Biochemist: The target is an HTH LytTR-type domain-containing protein from Paenibacillus: MIPIVNSQGSIMVVNISDIISISLLKGEIEIRTRTRRGRPLRSLNEYEQYLFPLGFEKASKSEIVNTNQIWRFCEQNQTLYFDKNRKIKGIKVSRRNQRNFKAL

The starting binder is an antibody Fv, with heavy (HC) and light (LC) chains each numbered sequentially: VH: QVQLQQWGAGLLKPSETLSLTCAVYGGSLGDDFWSWIRQPPGKGLEWIGEISRSGFTLYNPSLKSRVTMSVDTSKNQFSLKVSSVTAADTAVYFCARYERTIGAMDVWGKGTTVTVSS VL: QSVLTQPPSASGTPGQRVSISCSGSSSNIGNSRVWWYQQLPGTAPKLLIFFNNKRPSGVPDRFSGSKSGTSASLAISGLRSEDEADYYCAAADLNLASKVFGTGTKVTVL

Folding the sequences together gives this model.
């Protein structure tokens, strides 16, 4: 479980399995689930280390995604989708990282 | 083609430290993770843990108090130590590559039999 | 420690279809991908299926995988004598921050 601080300053705990992505936005780190967002208490590098062996993978220099949450990778627009109805905003994969998702 | 070659002491007494090394041929340590798995005689597979090229580790919680992994990037090798062994640590020990893009251990060493005397 | 449950054995005659179940929980199969390994006698495991149902290059298409809820299944169609081996499912367990293997199934070709 990972503690996060939401936009109202409240501390919440999220399960690793519920995480969709970890983003670096303007020097700040954001963890996103389907229903929650918040700032984690550790650095991006610390999360990479123990999340990559658990099925997380780099989509760009600013985005780490939970591959267990991916519904599809669309090679035409280089975008990861997390539900078939596309209600969850897709994540664009940078050119250098596209091979990380070819086997999906 | 990546290949793994492993070696280490096969016969130990209780309380000793198990030490195994795995060398990577036909590739580099790269961005993958390098795993150790064991199999007691006649039993199933148990994941011990894994290490990255930079030396970061993830360990099986049931073993983590006794397990240490290391990596030597100059020799293209990674290693396992298990302290305070007992007969329950008798097993065949495998090294393997956890290939990140397919999320699986796709290349395995041939195994090293470790016996801990009773 | 938490493990994935498989039947201890399965058998079939050449040409038959054999299925192997793998039962887990929401912390592993329910929220992660499943892979399968074949272990021939006296050898290291070999990757057979990854991402629930994908085959690596060189694995015949008579091997197929599926996942539903907290369970997974491996099917071997057109069973051959060389398929006599132990088969293990595996998944990450995201609560334990660990990886878990199934209990193993010995397939016998009659």
């Amino acid at each position: 479980m990972i503690p996060i601080v939401n936009s109202q300053g409240s501390i919440m705990v999220v399960n690793i399995s519920d995480i969709i992505s970890i983003s670096l936005l303007k020097g700040e780190i954001e963890i996103r689930t389907r229903t929650r967002r918040g700032r984690p208490l550790r650095s991006l590098n610390e999360y990479e280390q123990y999340l990559f062996p658990l099925g997380f993978e780099k989509a760009s220099k600013s985005e780490i995604v939970n591959t267990n949450q991916i519904w599809r990778f669309c090679e035409q627009n280089q975008t990861l989708y997390f539900d078939k109805n596309r209600k969850i905003k897709g994540i664009k994969v940078s050119r250098r990282n596209q091979r990380n998702f070819k086997a999906l | 083609q990546v290949q793994l070659q492993q070696w280490g002491a096969g016969l130990l007494k209780p309380s000793e430290t198990l030490s195994l090394t795995c060398a990577v041929y036909g590739g580099s340590l790269g961005d993958d993770f390098w795993s150790w798995i064991r199999q007691p005689p006649g039993k199933g597979l148990e994941w011990i843990g894994e290490i990255s090229r930079s030396g970061f580790t993830l360990y099986n919680p049931s073993l983590k108090s006794r397990v240490t992994m290391s990596v030597d990037t100059s020799k293209n090798q990674f290693s396992l130590k298990v302290s305070s062994v007992t007969a329950a640590d008798t097993a065949v020990y495998f090294c393997a590559r956890y290939e990140r893009t397919i999320g699986a251990m796709d290349v395995w060493g041939k195994g090293t039999t470790v016996t801990v005397s009773s | 420690q938490s493990v994935l449950t498989q039947p201890p054995s399965a058998s079939g005659t050449p040409g038959q279809r054999v299925s192997i179940s793998c039962s887990g929980s929401s912390s592993n199969i329910g929220n992660s991908r499943v892979w399968w390994y074949q272990q021939l006698p006296g050898t290291a495991p070999k990757l057979l299926i990854f991402f629930n149902n994908k085959r690596p290059s060189g694995v015949p298409d008579r091997f197929s995988g599926s996942k539903s809820g907290t369970s997974a299944s491996l099917a071997i169609s057109g069973l051959r004598s060389e398929d006599e081996a132990d088969y293990y499912c595996a998944a990450a367990d995201l609560n334990l921050a660990s990886k878990v293997f199934g209990t193993g199934t010995k397939v016998t070709v009659l």

Structural biologist: All the structures and effects we discuss are computed predictions, unverified by measurement.

Biochemist: Does LC S32N raise binding?

Structural biologist: It doesn't; predicted binding falls. In CDR-L1, LC Ser32 only grazes target Asn68, while asparagine hydrogen-bonds to it. That bond may not repay the cost of fitting a larger polar group there.

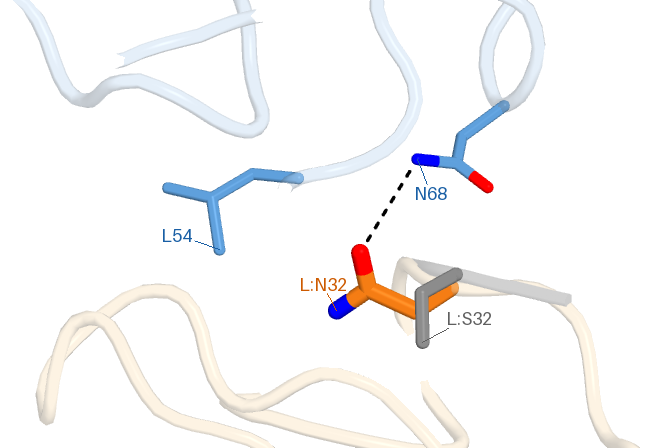
LC S32N near target Leu54 and Asn68, with the old side chain gray, the new one orange and target residues blue. The close-ups each come from a single predicted structure, whose polar contacts are dashed; the text goes by what most predictions agree on, which may be fewer bonds.

Biochemist: Is HC T101S with LC R33K an improvement or a regression?

Structural biologist: A predicted regression. In CDR-H3, serine lacks threonine's methyl group and loses the packing on target Asn100. In CDR-L1, lysine keeps the bond from its own backbone to target Asn68, but drops arginine's hydrogen bond to the backbone of target Thr67.

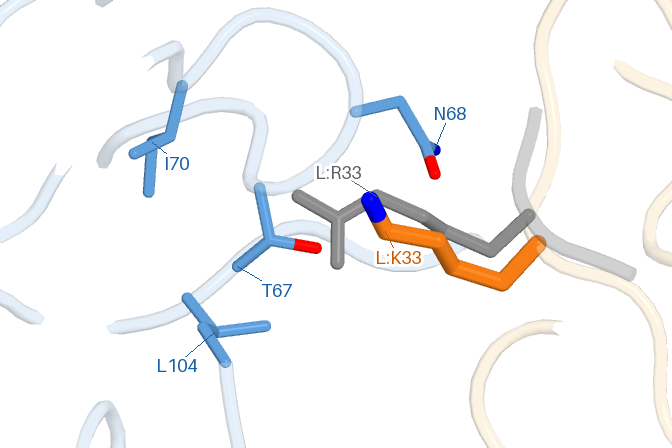
LC R33K beside target Thr67, Asn68, Ile70 and Leu104.

Biochemist: With HC T101S alone, is binding increased, decreased or unchanged?

Structural biologist: Essentially unchanged in the model, so the baseline stays. The contact with target Asn100 goes, while HC Ser54 gains a hydrogen bond to target Gln49. This points to LC R33K as the likely liability in the previous pair.

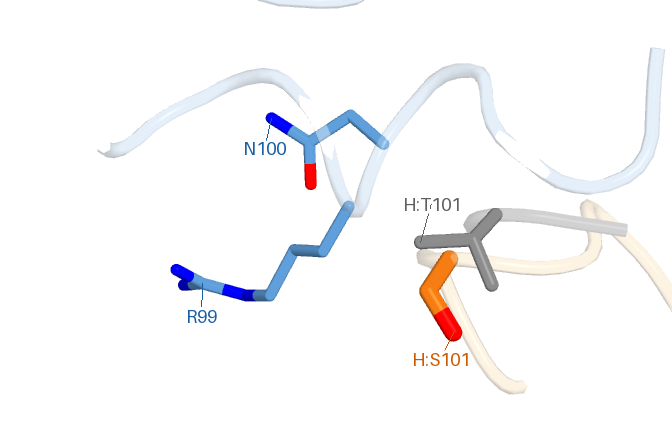
HC T101S near target Arg99 and Asn100.

Biochemist: What would you expect LC N31A with LC R33G to do to binding?

Structural biologist: Probably weaken it. Alanine gives up LC Asn31's packing on target Ser17. Glycine, like lysine, keeps the backbone bond to target Asn68 but loses the one to target Thr67, which suggests that this second bond matters.

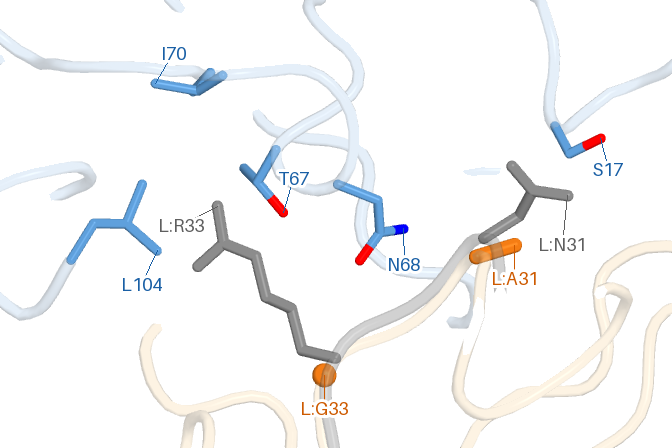
LC R33G and N31A with target Ser17, Thr67 and Asn68.

Biochemist: Is LC N31A with LC L96T enhancing, neutral or detrimental for affinity?

Structural biologist: Enhancing, by prediction, and this mutant becomes the baseline. LC Ala31 only brushes target Ser17 and Asn68, and neither residue at LC 96, in CDR-L3, makes a lasting contact. Nearby, LC Ala97 now rests on target Tyr50, while HC Glu50 loses its packing on target Pro53. The benefit may be indirect, and neither substitution can take sole credit.

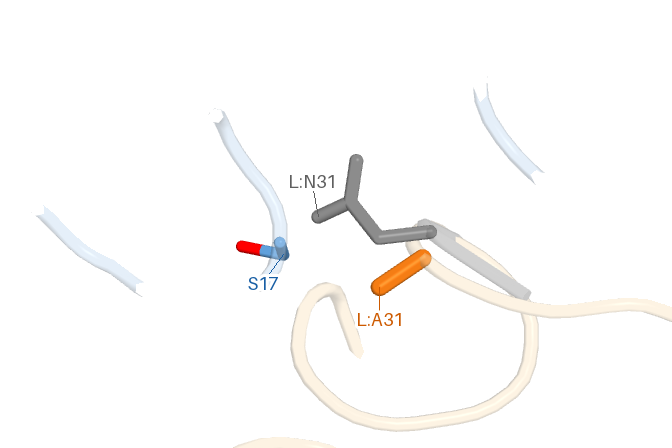
LC N31A beside target Ser17.

Biochemist: Does HC R100Y with LC A97V change the binder's hold?

Structural biologist: Yes, the predicted hold is greatly reduced. HC Arg100, in CDR-H3, lies against target Phe52 and forms a salt bridge with target Glu57, which tyrosine cannot do. Valine adds bulk where LC Ala97 meets target Tyr50. The mutant has no reliable placement, so its contacts are unknown.

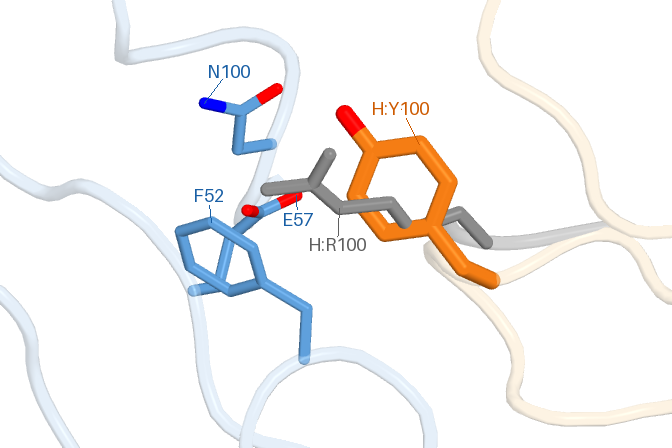
HC R100Y laid onto the earlier design's pose, with target Phe52, Glu57 and Asn100.

Biochemist: Say whether HC L58K with HC T101E raises binding.

Structural biologist: It doesn't; computed binding drops sharply, and the model cannot settle on a complex. HC Leu58, in CDR-H2, covers target Tyr50 and Pro53, a largely nonpolar surface that probably suits lysine poorly. Glutamate also adds a charge where HC Thr101 skims target Asn100 and Ala103.

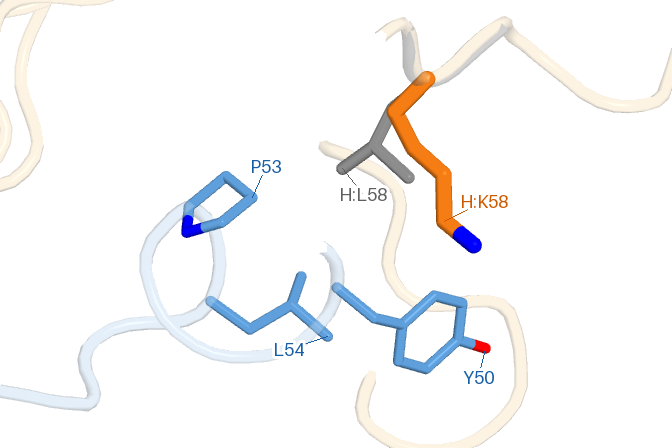
HC L58K laid onto the earlier design's pose, with target Tyr50, Pro53 and Leu54.

Biochemist: Is HC R100M with LC A31D an improvement or a regression over the baseline?

Structural biologist: A large predicted regression, with no trustworthy binding geometry. Methionine can mimic arginine's nonpolar stem but cannot pair with target Glu57. Aspartate puts a charge near target Ser17 and Asn68, so either substitution could contribute.

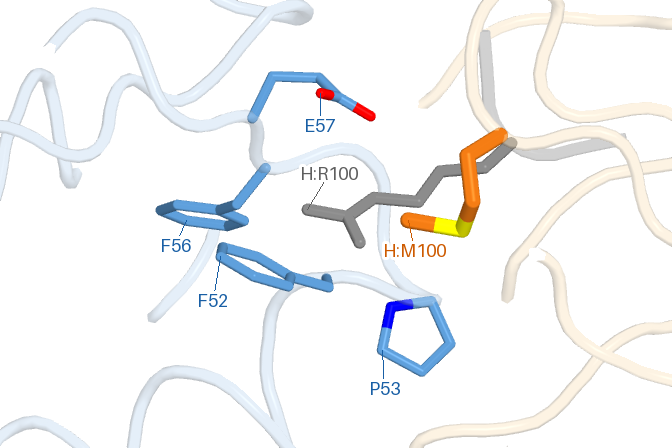
HC R100M with target Phe52, Pro53, Phe56 and Glu57.

Biochemist: Classify binding with LC F51N and LC K99L: increased, decreased or unchanged?

Structural biologist: Decreased, in the model. LC Phe51, in CDR-L2, lies across target Ala103 and Leu104, and asparagine trades that nonpolar cover for a hydrogen bond to the backbone of target Ala103. In CDR-L3, leucine cannot replace LC Lys99's hydrogen bond to the backbone of target Pro53.

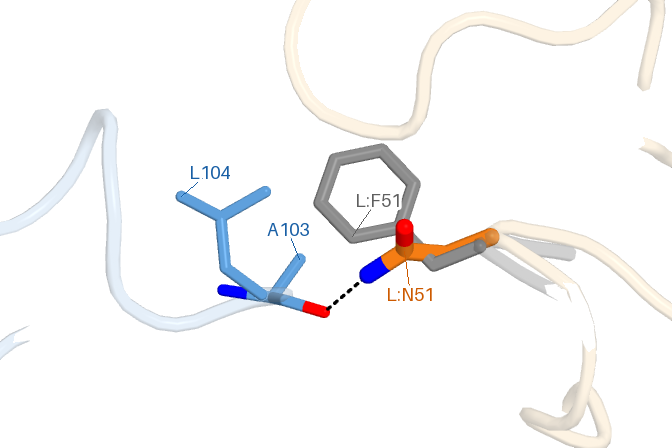
LC F51N beside target Ala103 and Leu104.

Biochemist: What should LC L94Y do to binding strength, if anything?

Structural biologist: I expect it to weaken it greatly. LC Leu94, in CDR-L3, sits against target Ser17 and Leu54. Tyrosine keeps both, reaches target Ile16, and hydrogen-bonds to target Asn68 and the backbone of target Leu54. These added contacts don't explain the loss, though burying a hydroxyl may be costly here.

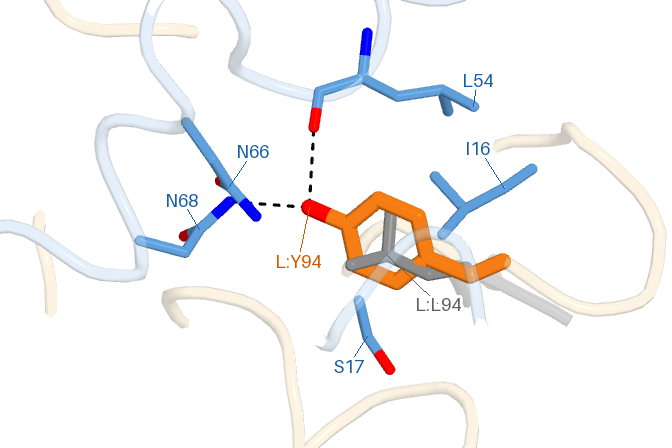
LC L94Y among target Ile16, Ser17, Leu54 and Asn68.

Biochemist: For affinity, is HC S54I with LC S32I enhancing, neutral or detrimental?

Structural biologist: Strongly detrimental, as modelled. The serines lightly touch target Gln49 and Asn68, respectively, and the isoleucines press against them, while HC Ser52 gains a hydrogen bond to target Gln49. Covering polar amides with branched hydrocarbon may deprive them of water without adequate compensation.

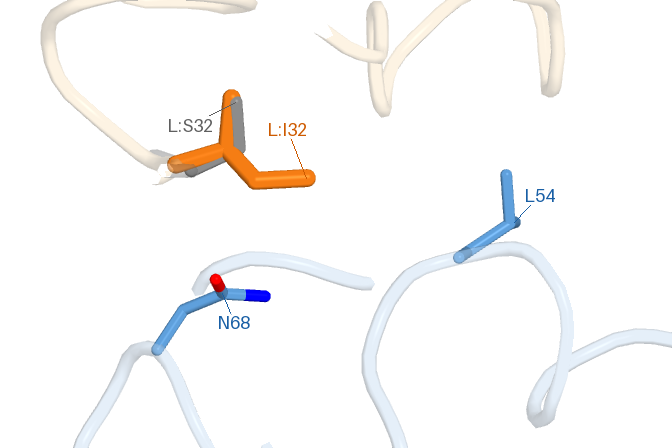
LC S32I near target Leu54 and Asn68.

Biochemist: Does HC F33R with LC S32R alter how well the binder holds on?

Structural biologist: Yes, the expected hold is far weaker, and no dependable pose emerges. HC Phe33, in CDR-H1, packs against target Phe52 and Pro53, so arginine replaces a well-matched ring with a charge. The other arginine may crowd the spot where LC Ser32 approaches target Asn68.

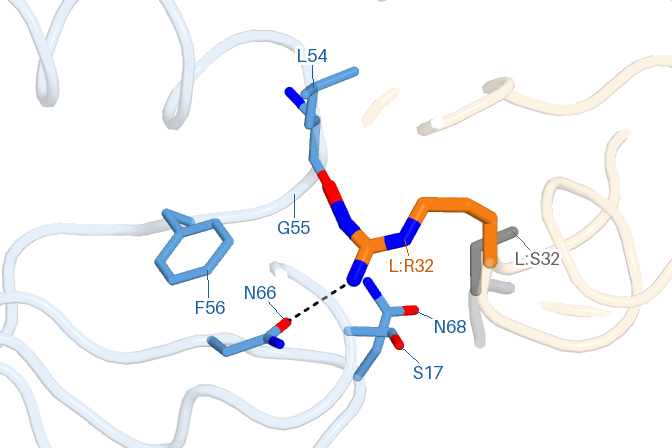
LC S32R with target Ser17, Leu54, Asn66 and Asn68.

Biochemist: Does LC R33N with LC L94F raise binding?

Structural biologist: It does in the prediction, and both enter the baseline. LC Asn33 loses the bond that arginine makes to the backbone of target Ile70 in the previous baseline, but keeps those to target Thr67 and Asn68. LC Phe94 adds target Ile16 to leucine's contacts with target Ser17 and Leu54. It offers tyrosine's ring without the hydroxyl, which fits the burial idea, although the pair doesn't isolate it.

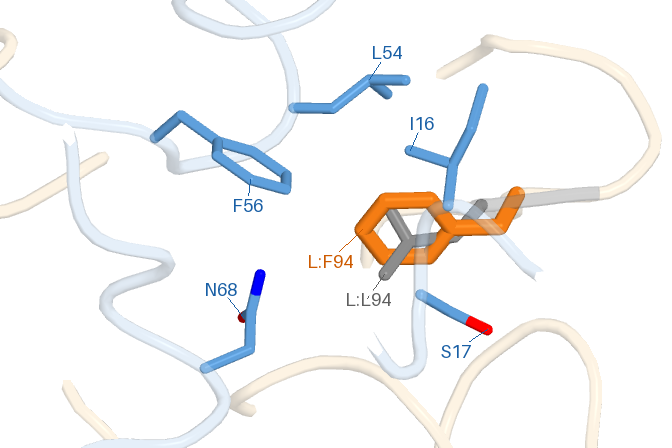
LC L94F among target Ile16, Ser17 and Leu54.

Biochemist: Is the HC Y98F mutant an improvement or a regression?

Structural biologist: A predicted improvement, and the new baseline. This CDR-H3 residue loses its hydrogen bond to the backbone of target Pro53 and now just grazes it. However, HC Arg100 gains packing on target Glu57, and LC Asn33 gains packing and another hydrogen bond with target Asn68. Removing the hydroxyl may let the interface settle more closely elsewhere.

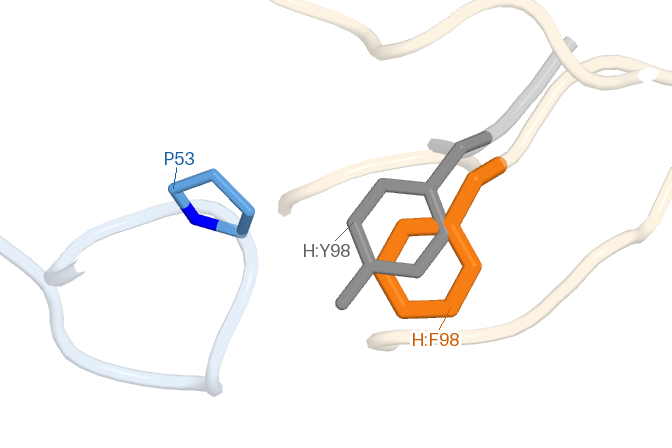
HC Y98F beside target Pro53.

Biochemist: With HC R100E and LC S32Q, is binding increased, decreased or unchanged?

Structural biologist: Greatly decreased, by computation, with the pose left uncertain. Glutamate puts a negative charge where HC Arg100 pairs with target Glu57, plausibly turning attraction into repulsion. Glutamine again enlarges LC 32 beside target Asn68.

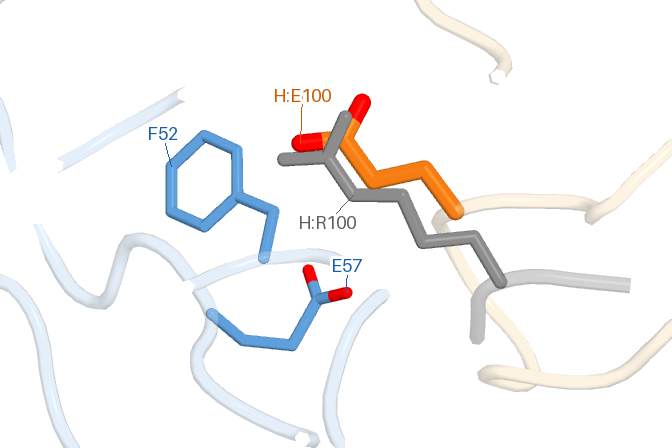
HC R100E with target Phe52 and Glu57.

Biochemist: What would you expect HC T101N with LC F94P to do to binding?

Structural biologist: Probably weaken it a great deal. Proline keeps the contact with target Ile16 but loses target Ser17 and Leu54, and HC Asn101 only skims target Glu57 and Asn100. LC Asn33 also loses its bond to target Thr67, and both it and HC Arg100 lose packing. New bonds from HC Ser52 and HC Ser54 to target Gln49 apparently cannot compensate.

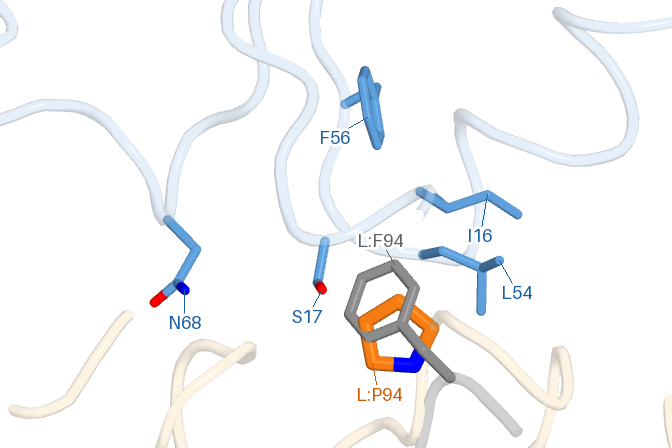
LC F94P among target Ile16, Ser17 and Leu54.

Biochemist: Classify LC A31T for affinity: enhancing, neutral or detrimental?

Structural biologist: Detrimental, in the model. Where alanine hardly reaches target Ser17, threonine packs against it and hydrogen-bonds to its backbone, but LC Phe51 loses its packing on target Ala103. A closer contact here may shift the light chain unfavorably.

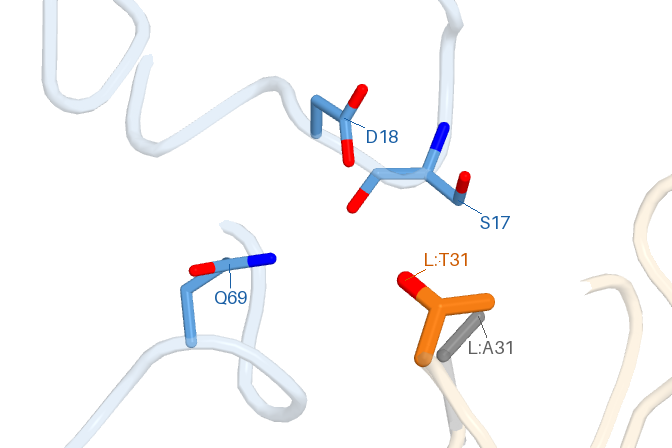
LC A31T near target Ser17, Asp18 and Gln69.

Biochemist: Does HC F56Y with LC F50L change the hold on the target?

Structural biologist: No, the predicted hold is about the same, and the baseline stays. In CDR-H2, tyrosine keeps target Gln49 but loses target Tyr50. In the framework, leucine only brushes target Ala103, where LC Phe50 packs, and LC Asn33 loses packing on target Asn68. These contacts seem to have some slack.

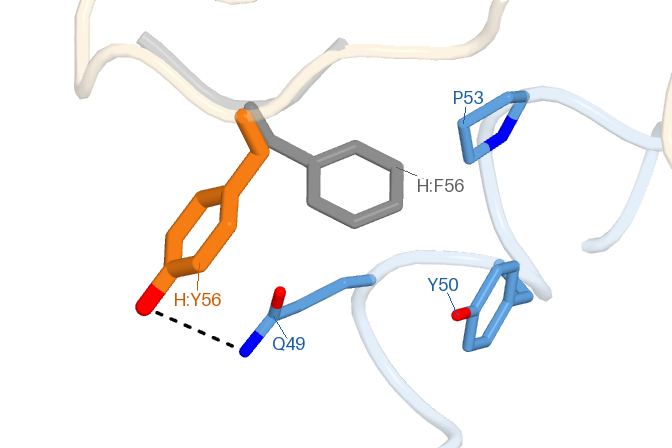
HC F56Y beside target Gln49, Tyr50 and Pro53.

Biochemist: Which design ranks best overall?

Structural biologist: The one carrying HC Y98F with LC N31A, R33N, L94F and L96T. It is predicted to bind far better than the start, with a confidently modelled interface: VH: QVQLQQWGAGLLKPSETLSLTCAVYGGSLGDDFWSWIRQPPGKGLEWIGEISRSGFTLYNPSLKSRVTMSVDTSKNQFSLKVSSVTAADTAVYFCARFERTIGAMDVWGKGTTVTVSS VL: QSVLTQPPSASGTPGQRVSISCSGSSSNIGASNVWWYQQLPGTAPKLLIFFNNKRPSGVPDRFSGSKSGTSASLAISGLRSEDEADYYCAAADFNTASKVFGTGTKVTVL

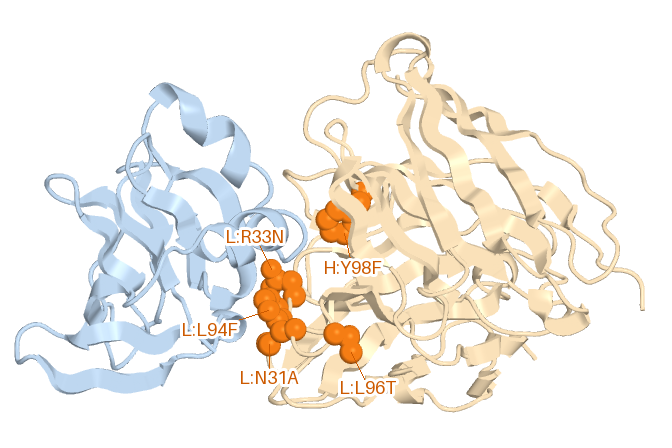
The whole final complex, with the target pale blue, the binder pale orange and side chains that differ from the start as orange spheres.

Biochemist: What does this target want from a binder?

Structural biologist: The predictions favor nonpolar cover for target Tyr50, Phe52 and Pro53, supplied by HC Phe33, HC Phe56, HC Leu58 and LC Ala97. They also favor LC Phe94 against target Ile16, Ser17 and Leu54, and LC Phe51 over target Ala103 and Leu104. The preferred polar anchors are HC Arg100 at target Glu57, LC Asn33 at target Thr67 and Asn68, and LC Lys99 at the backbone of target Pro53. Much of this rests on paired substitutions, so individual contributions remain inferences.

Single substitutions support keeping LC 31 and LC 32 small, choosing phenylalanine over tyrosine at HC 98, and avoiding tyrosine at LC 94. The pairs argue against losing the positive charge at HC 100, putting charges on the nonpolar patch, or placing proline at LC 94. An extra hydrogen bond is not enough to justify a substitution: LC S32N, L94Y and A31T each add hydrogen bonding, yet each lowers predicted binding.